# Nanobody substitutions against a Nonomuraea cyclase

The target is a cyclase from Nonomuraea: MQRTLIVAKMDAANADAVAALFAKSDASELPHLIGASRRTLFRFHDLYFHLVEAGEDITDGLYKARSTELYKELNTGLSEFISPYDPNWREPKDAMATPFYHWEA

The starting nanobody, numbered sequentially along its chain: QVQLVESGGGLVQAGGSLRLSCAASESLSSIFVIGWFRQAPGPEREFVATIIISNGRAYYRNSVKGRFTISRDNAKNTVYLQMNNMKPEDTAVYYCAAIPRSEVETRGGFGYWGQGTQVTVSS

The predicted pose of the binder on its target:
């Protein structure tokens, strides 16, 4: 199981709009093109956390998917509500958290 | 669980209009999102439009923007898809689907689907 955690800013009032955008996108082929198995969105104050779980690292699939119409439509819709946490952000990997501890029972 | 029934499909000439209805077995207030999807022979099922029930915000597939309008009538527990200036490419079985508000954080995704209604656009 591989986990990718994306961190960004979102006004908490926009959570429903963002959830609806992902709901329609997740009914398409896009999650399969990226290799995502599970998606969970969290909000905390003005922060947005996006956990993707997959059988393998999704980075390559994500970057390949960026050229597809499905990705562009989702990304355009999300850009109204989600903005970078880091003002130096330039590409998706700049929003990915670095794991530094893991434990399993 | 929520049941959905589509109606209003049929045969229409290119340039014509149809209105589809999606009747829900529960109050719309218990539903987070209703969406319309379509399946043509061969290709995958594709998104058409969604509406957030609480505030009416809608999302559309680019190819139907300006021609199709999704709306809700809470008193009738019904969501509509008004399809104008229809094209042969719009020919498909149309399905409505729902995400109950109680399932947004747990199951996720569109888990409840109607049986579909055929829409055929002749040239």
């Amino acid at each position: 199981m591989q986990r990718t955690l994306i961190v960004a800013k979102m006004d908490a009032a926009n959570a429903d709009a963002v959830a609806a955008l992902f709901a329609k996108s997740d009914a398409s082929e896009l999650p399969h093109l990226i290799g995502a198995s599970r998606r969970t969105l969290f909000r905390f104050h003005d922060l947005y956390f996006h956990l993707v779980e997959a059988g393998e690292d999704i980075t390559d699939g994500l970057y390949k998917a960026r050229s597809t119409e499905l990705y562009k439509e989702l990304n355009t819709g999300l850009s109204e509500f989600i903005s970078p946490y880091d003002p130096n952000w330039r590409e998706p990997k700049d929003a990915m958290a670095t794991p530094f501890y893991h434990w399993e029972a | 669980q929520v049941q959905l029934v589509e109606s209003g499909g049929g045969l229409v000439q290119a340039g014509g209009s149809l209105r589809l209805s999606c009747a829900a077995s529960e109050s719309l207030s218990s539903i987070f999102v209703i969406g319309w999807f379509r399946q043509a022979p061969g290709p995958e099922r594709e998104f058409v439009a969604t509406i957030i029930i609480s505030n009416g915000r809608a999302y559309y597939r680019n190819s139907v923007k300006g021609r199709f309008t999704i709306s809700r009538d809470n008193a009738k527990n019904t969501v509509y898809l008004q399809m104008n200036n229809m094209k042969p490419e719009d020919t498909a079985v149309y399905y409505c689907a729902a995400i109950p508000r109680s399932e947004v954080e747990t199951r996720g995704g569109f888990g409840y689907w109607g049986q579909g209604t055929q829409v055929t656009v002749s040239s």

All structures and effects here are computed rather than measured, with each outcome drawn from a comparison of predicted interfaces.

## I31F and I52V

The first mutant combines I31F in CDR1 with I52V in CDR2. The binder's Ile31 has no stable contact, while Ile52 rests on the target's Ala17 and Ala20. The result is a large predicted loss, and the starting design remains the template. No reliable binding mode emerges. Valine may be too short to reach the alanines, though the added ring at 31 could also be responsible.

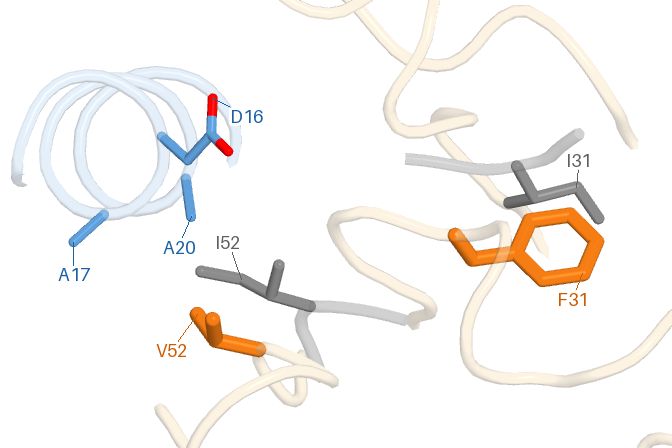
I52V and I31F near target Asp16, Ala17 and Ala20, with old side chains gray, new ones orange and target residues blue. The close-ups each come from a single predicted structure, whose polar contacts are dashed; a bond that most other predictions lack is treated as absent in the text.

## Y59F and E105T

Tyr59 in CDR2 hydrogen-bonds to the backbone of target Ala17 and lies against Ala20, Leu21 and Lys24; Glu105 in CDR3 has no steady partner. This mutant is superior by the score and becomes the template. Phe59 gives up the hydrogen bond and Lys24 to sit among Ala17, Ala20, Leu21 and Phe81, while Thr105 stays off the target. That greasy patch plausibly suits a nonpolar ring, but the two substitutions cannot be separated.

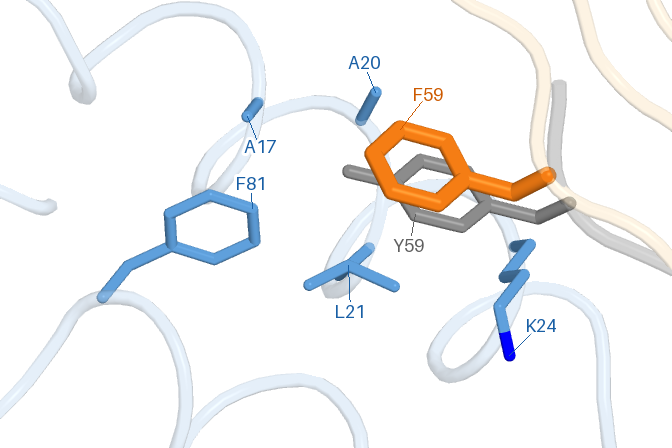
Y59F with target Ala17, Ala20, Leu21, Lys24 and Phe81.

## I52R

In the new template, Ile52 covers target Asp16, Ala17 and Ala20. Arginine here is predicted to impair binding severely and is discarded. The complex can no longer be modelled with confidence. Although Asp16 offers an opposite charge, a long, charged side chain probably fits poorly over the alanines.

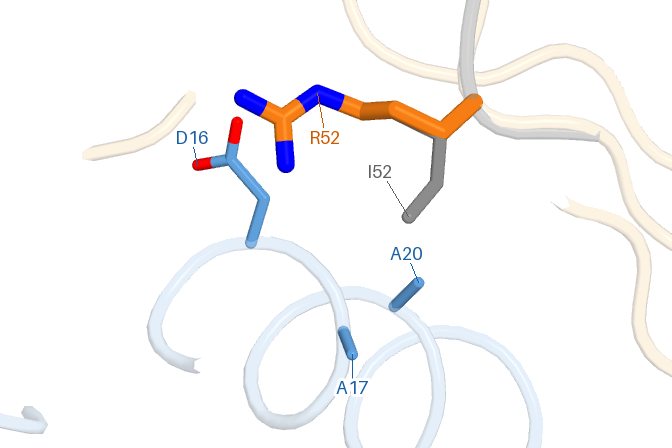
I52R laid onto the template's pose, near target Asp16, Ala17 and Ala20.

## V33N and F110V

Val33 in CDR1 touches the target's Ala20, and Phe110 in CDR3 touches Ala23. The pair brings a large predicted loss, so the template stands. The mutant has no dependable placement. Either a polar amide against one methyl group or the removal of a ring from the other could explain this.

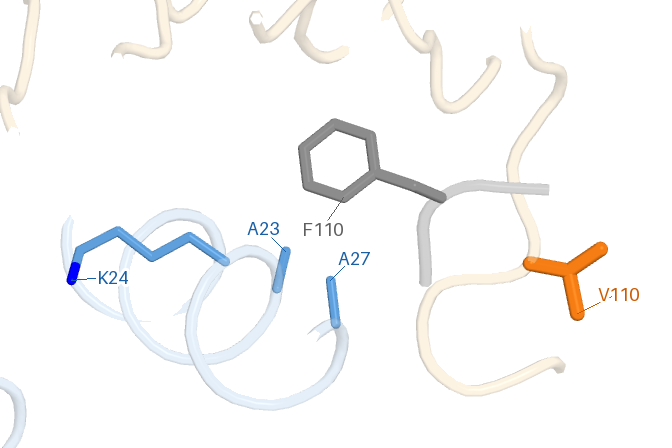
F110V laid onto the template's pose, near target Ala23, Lys24 and Ala27.

## R57K

Arg57 in CDR2 leans on target Phe81 in this template. Lysine scores about the same and is not adopted. It keeps the Phe81 contact, presumably because its methylene chain can do the same job as arginine's.

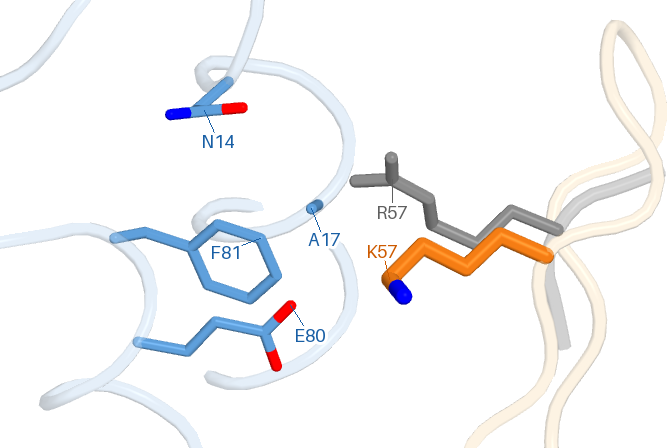
R57K with target Asn14, Ala17, Glu80 and Phe81.

## S54E

Ser54 in CDR2 just grazes the target's Asp16. The glutamate mutant is inferior by the score and is set aside. Glu54 makes no lasting contact, and repulsion between the two carboxylates is a likely cause.

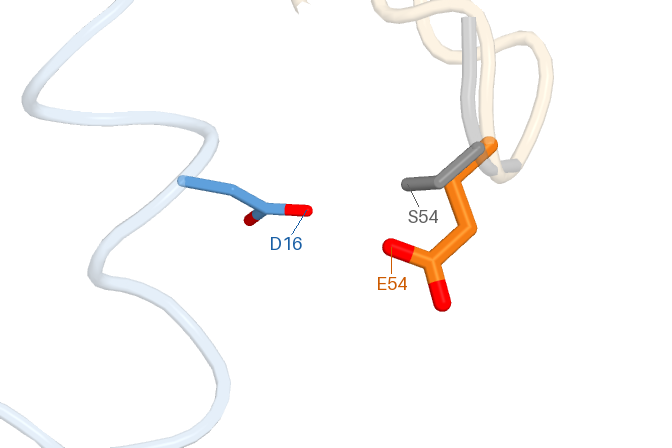
S54E beside target Asp16.

## R57Q and F59L

Both binder residues touch target Phe81, and Phe59 also meets Ala17, Ala20 and Leu21. Together the substitutions are predicted to impair binding greatly, and neither is kept. The docking becomes uncertain. Leucine may cover the hydrophobic patch less well than a ring, although Gln57 may contribute too.

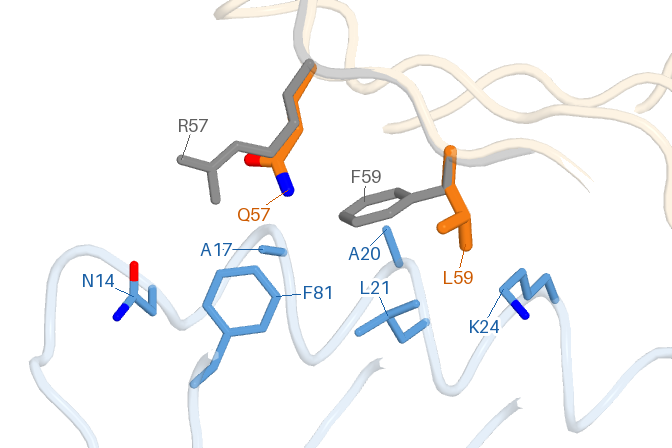
F59L and R57Q laid onto the template's pose, near target Asn14, Ala17, Ala20, Leu21, Lys24 and Phe81.

## F110Y

The binder's Phe110 lies against target Ala23. Tyrosine gives a predicted gain, and this mutant takes over as the template. The ring still meets Ala23, so the contacts do not explain the improvement. The hydroxyl may simply be comfortable at a partly exposed edge.

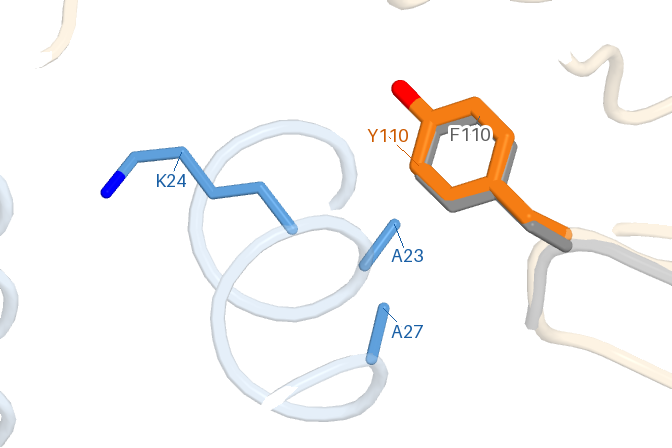
F110Y with target Ala23, Lys24 and Ala27.

## I52R with Tyr110 present

Ile52 still spans the target's Asp16, Ala17 and Ala20. Once again arginine produces a large predicted loss and is rejected. No trustworthy complex forms, which suggests that the ring change at 110 cannot offset a poor fit at 52.

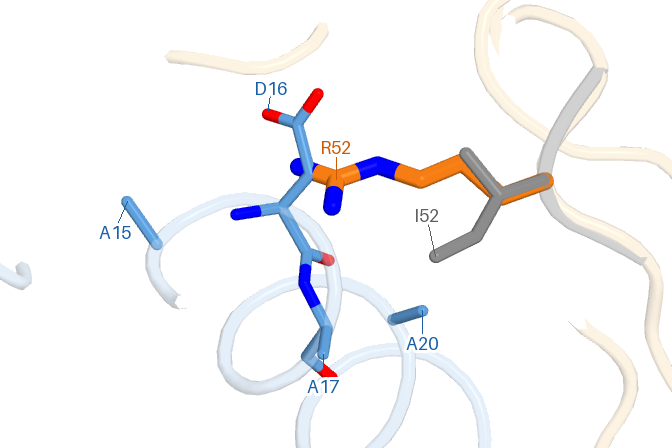
I52R laid onto the template's pose, near target Ala15, Asp16, Ala17 and Ala20.

## Y110I

Tyr110 rests on the target's Ala23. Isoleucine is predicted to impair binding, so tyrosine stays. Ile110 still reaches Ala23, implying that a hydrophobic contact alone is not enough: a broad, flat ring probably covers this part of the helix better.

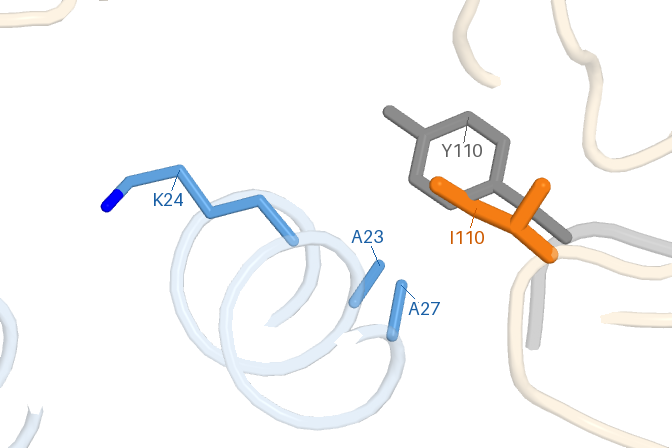
Y110I with target Ala23, Lys24 and Ala27.

## R57K and Y110Q

In the current template, Arg57 forms a salt bridge with target Glu80 as well as touching Phe81, and Tyr110 sits on Ala23. This mutant is far inferior by the score and goes no further. The nanobody shifts: Lys57 has no steady partner, and Gln110 only brushes target Pro92. Ile52 also loses Asp16, and Phe59 loses Ala20. R57K alone was neutral in an earlier template, so suspicion falls on Gln110, though the lost salt bridge could matter.

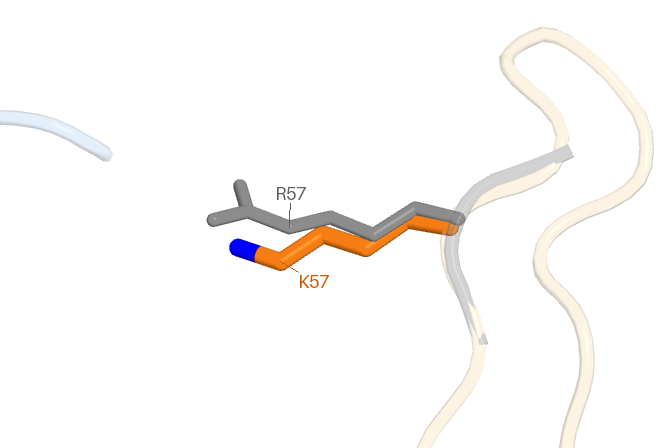
R57K with the old binder laid onto the new pose, where no target residue is close enough to be drawn.

## R57L

This substitution removes the charge with which Arg57 pairs with target Glu80, and shortens its reach toward Phe81. Predicted binding is essentially unchanged, and the template keeps arginine. Leu57 merely skims Ala17 and Phe81, so the salt bridge appears dispensable, as exposed ion pairs often are.

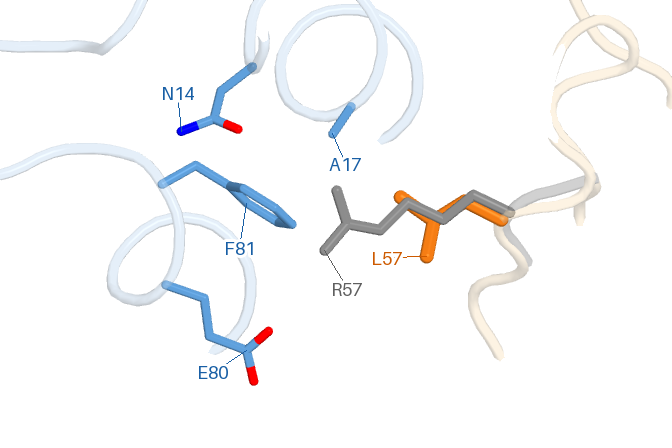
R57L with target Asn14, Ala17, Glu80 and Phe81.

## S54L

Ser54 has only its marginal contact with target Asp16. With leucine there is neither a predicted gain nor a loss, and serine is retained. Leu54 touches Asp16 just as lightly. Bulk seems tolerated here, which points to charge as the trouble with glutamate.

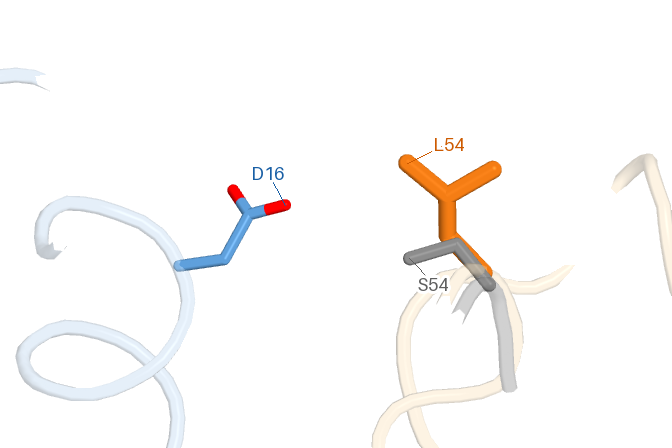
S54L beside target Asp16.

## I52L and Y110I

Ile52 contacts target Asp16, Ala17 and Ala20, while Tyr110 contacts Ala23. A large predicted loss follows, leaving the template as it is. Leu52 holds only Asp16, Ile110 keeps Ala23, and the binder's Val33 picks up Ala20. The drop exceeds that of Y110I alone, so leucine probably adds to the damage, its different branching taking it off the alanines.

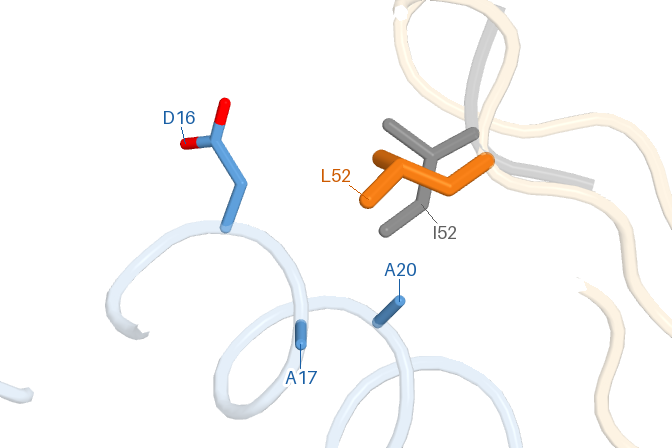
I52L with target Asp16, Ala17 and Ala20.

## F32R and R57K

Phe32 in CDR1 lies across the target's Asp16, Ala19 and Ala20, and Arg57 engages Glu80 and Phe81. The combination is much inferior by the score and is dropped. Its position on the target cannot be predicted reliably. Since 57 has tolerated single substitutions, the likelier cause is trading an aromatic face for a charge over two alanines.

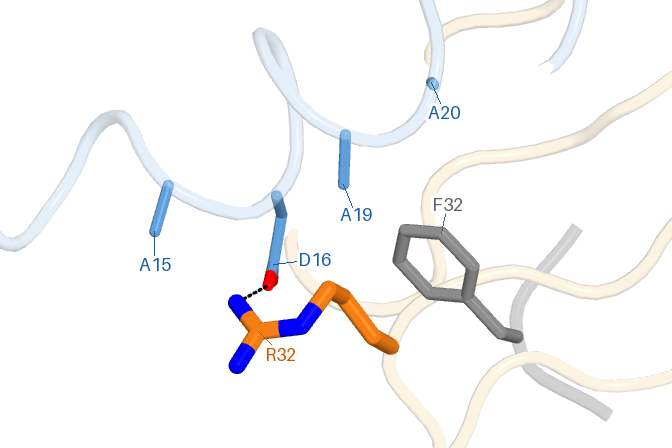
F32R with target Ala15, Asp16, Ala19 and Ala20.

## F59W and I99L

Phe59 occupies the target patch of Ala17, Ala20, Leu21 and Phe81, while Ile99 in CDR3 only just reaches Ala23. These substitutions are predicted to improve binding, and both enter the template. Trp59 meets the same residues, and Leu99 remains marginal. Nearby, Val33 gains Ala20 and Ile52 lets go of Ala17. The larger indole may bury more of the patch, but Leu99 could share the credit.

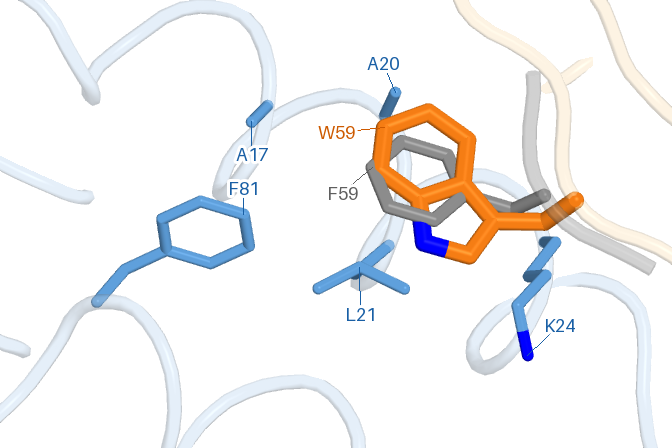
F59W with target Ala17, Ala20, Leu21, Lys24 and Phe81.

## S54N and L99F

Ser54 and Leu99 make glancing contacts with target Asp16 and Ala23, respectively. The mutant registers a predicted loss and is not carried forward. Asn54 stays peripheral, whereas Phe99 presses more fully on Ala23 and Val33 loses Ala20. The ring may push the neighboring surfaces apart, although an effect of Asn54 is not excluded.

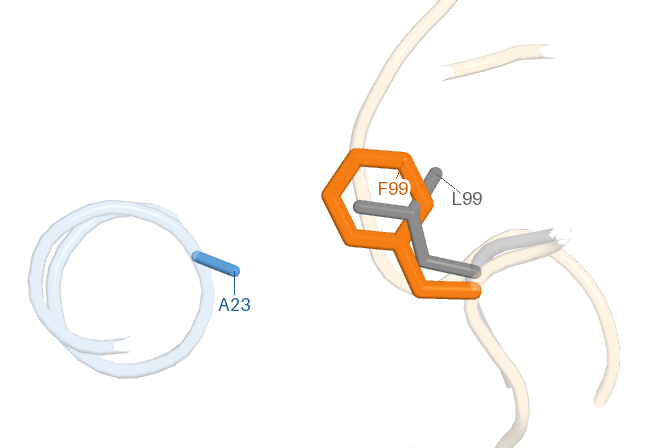
L99F beside target Ala23.

## I52T

Ile52 now touches the target's Asp16 and Ala20. Threonine is inferior by the score, so isoleucine remains. Thr52 scarcely reaches Ala20, and the surroundings rearrange. Trp59 leaves Ala17 and Ala20 and picks up target Gly77, the binder's Thr50 meets Lys24, and the Arg57 salt bridge to Glu80 disappears. A smaller, more polar residue apparently fails to keep CDR2 seated.

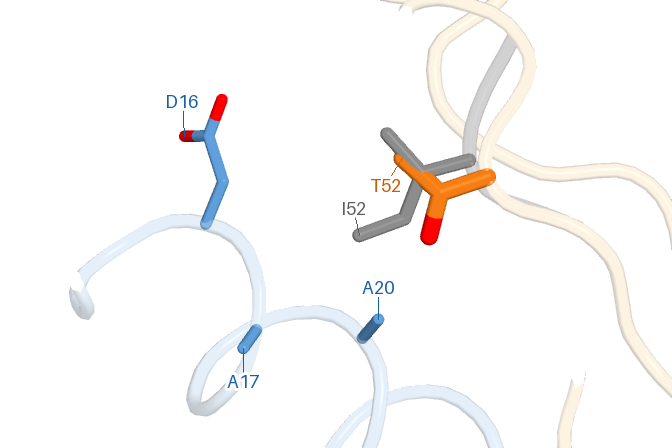
I52T with target Asp16, Ala17 and Ala20.

## The final design and what the target wants

The best design is the template produced by F59W and I99L. It differs from the start by Y59W, I99L, E105T and F110Y, is far superior by the score, and has a confidently predicted interface.

Its sequence is: QVQLVESGGGLVQAGGSLRLSCAASESLSSIFVIGWFRQAPGPEREFVATIIISNGRAWYRNSVKGRFTISRDNAKNTVYLQMNNMKPEDTAVYYCAALPRSEVTTRGGYGYWGQGTQVTVSS

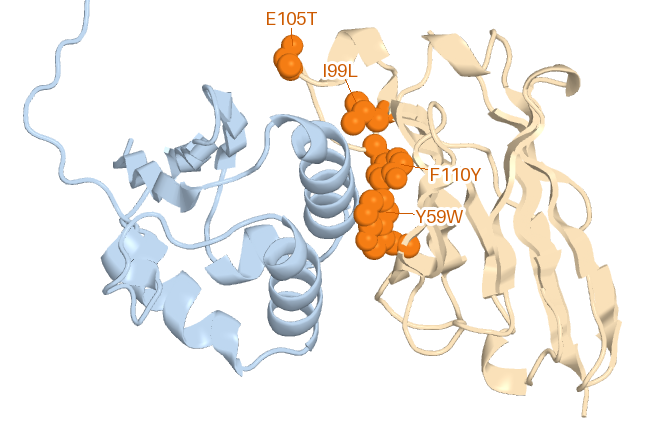
The whole final complex, with the target pale blue, the binder pale orange and side chains that differ from the start as orange spheres.

The predictions favor broad, nonpolar coverage of the target's alanine-rich helical face from Asp16 to Ala27. The binder's Phe32, Val33 and Ile52 converge on Ala20, while framework Phe47 and Phe37 meet Lys24 and Ala27. Position 59 appears to want a large aromatic residue against Ala17, Ala20, Leu21 and Phe81, with tryptophan in the best design. Position 110 also prefers a ring, and tyrosine, which finally touches both Ala23 and Lys24, is the only substitution to give a predicted gain on its own.

At 52 the predictions favor isoleucine, since every mutant that replaces it fares worse. Position 57 is more forgiving, accepting lysine or leucine alone, and 54 tolerates leucine. The changes to avoid are an acid at 54 beside target Asp16, a charged or polar residue at 52, and loss of the ring at 110. On the weaker evidence of paired substitutions, the predictions also discourage polar residues at 32 and 33, leucine at 59 and a bulky ring at 99.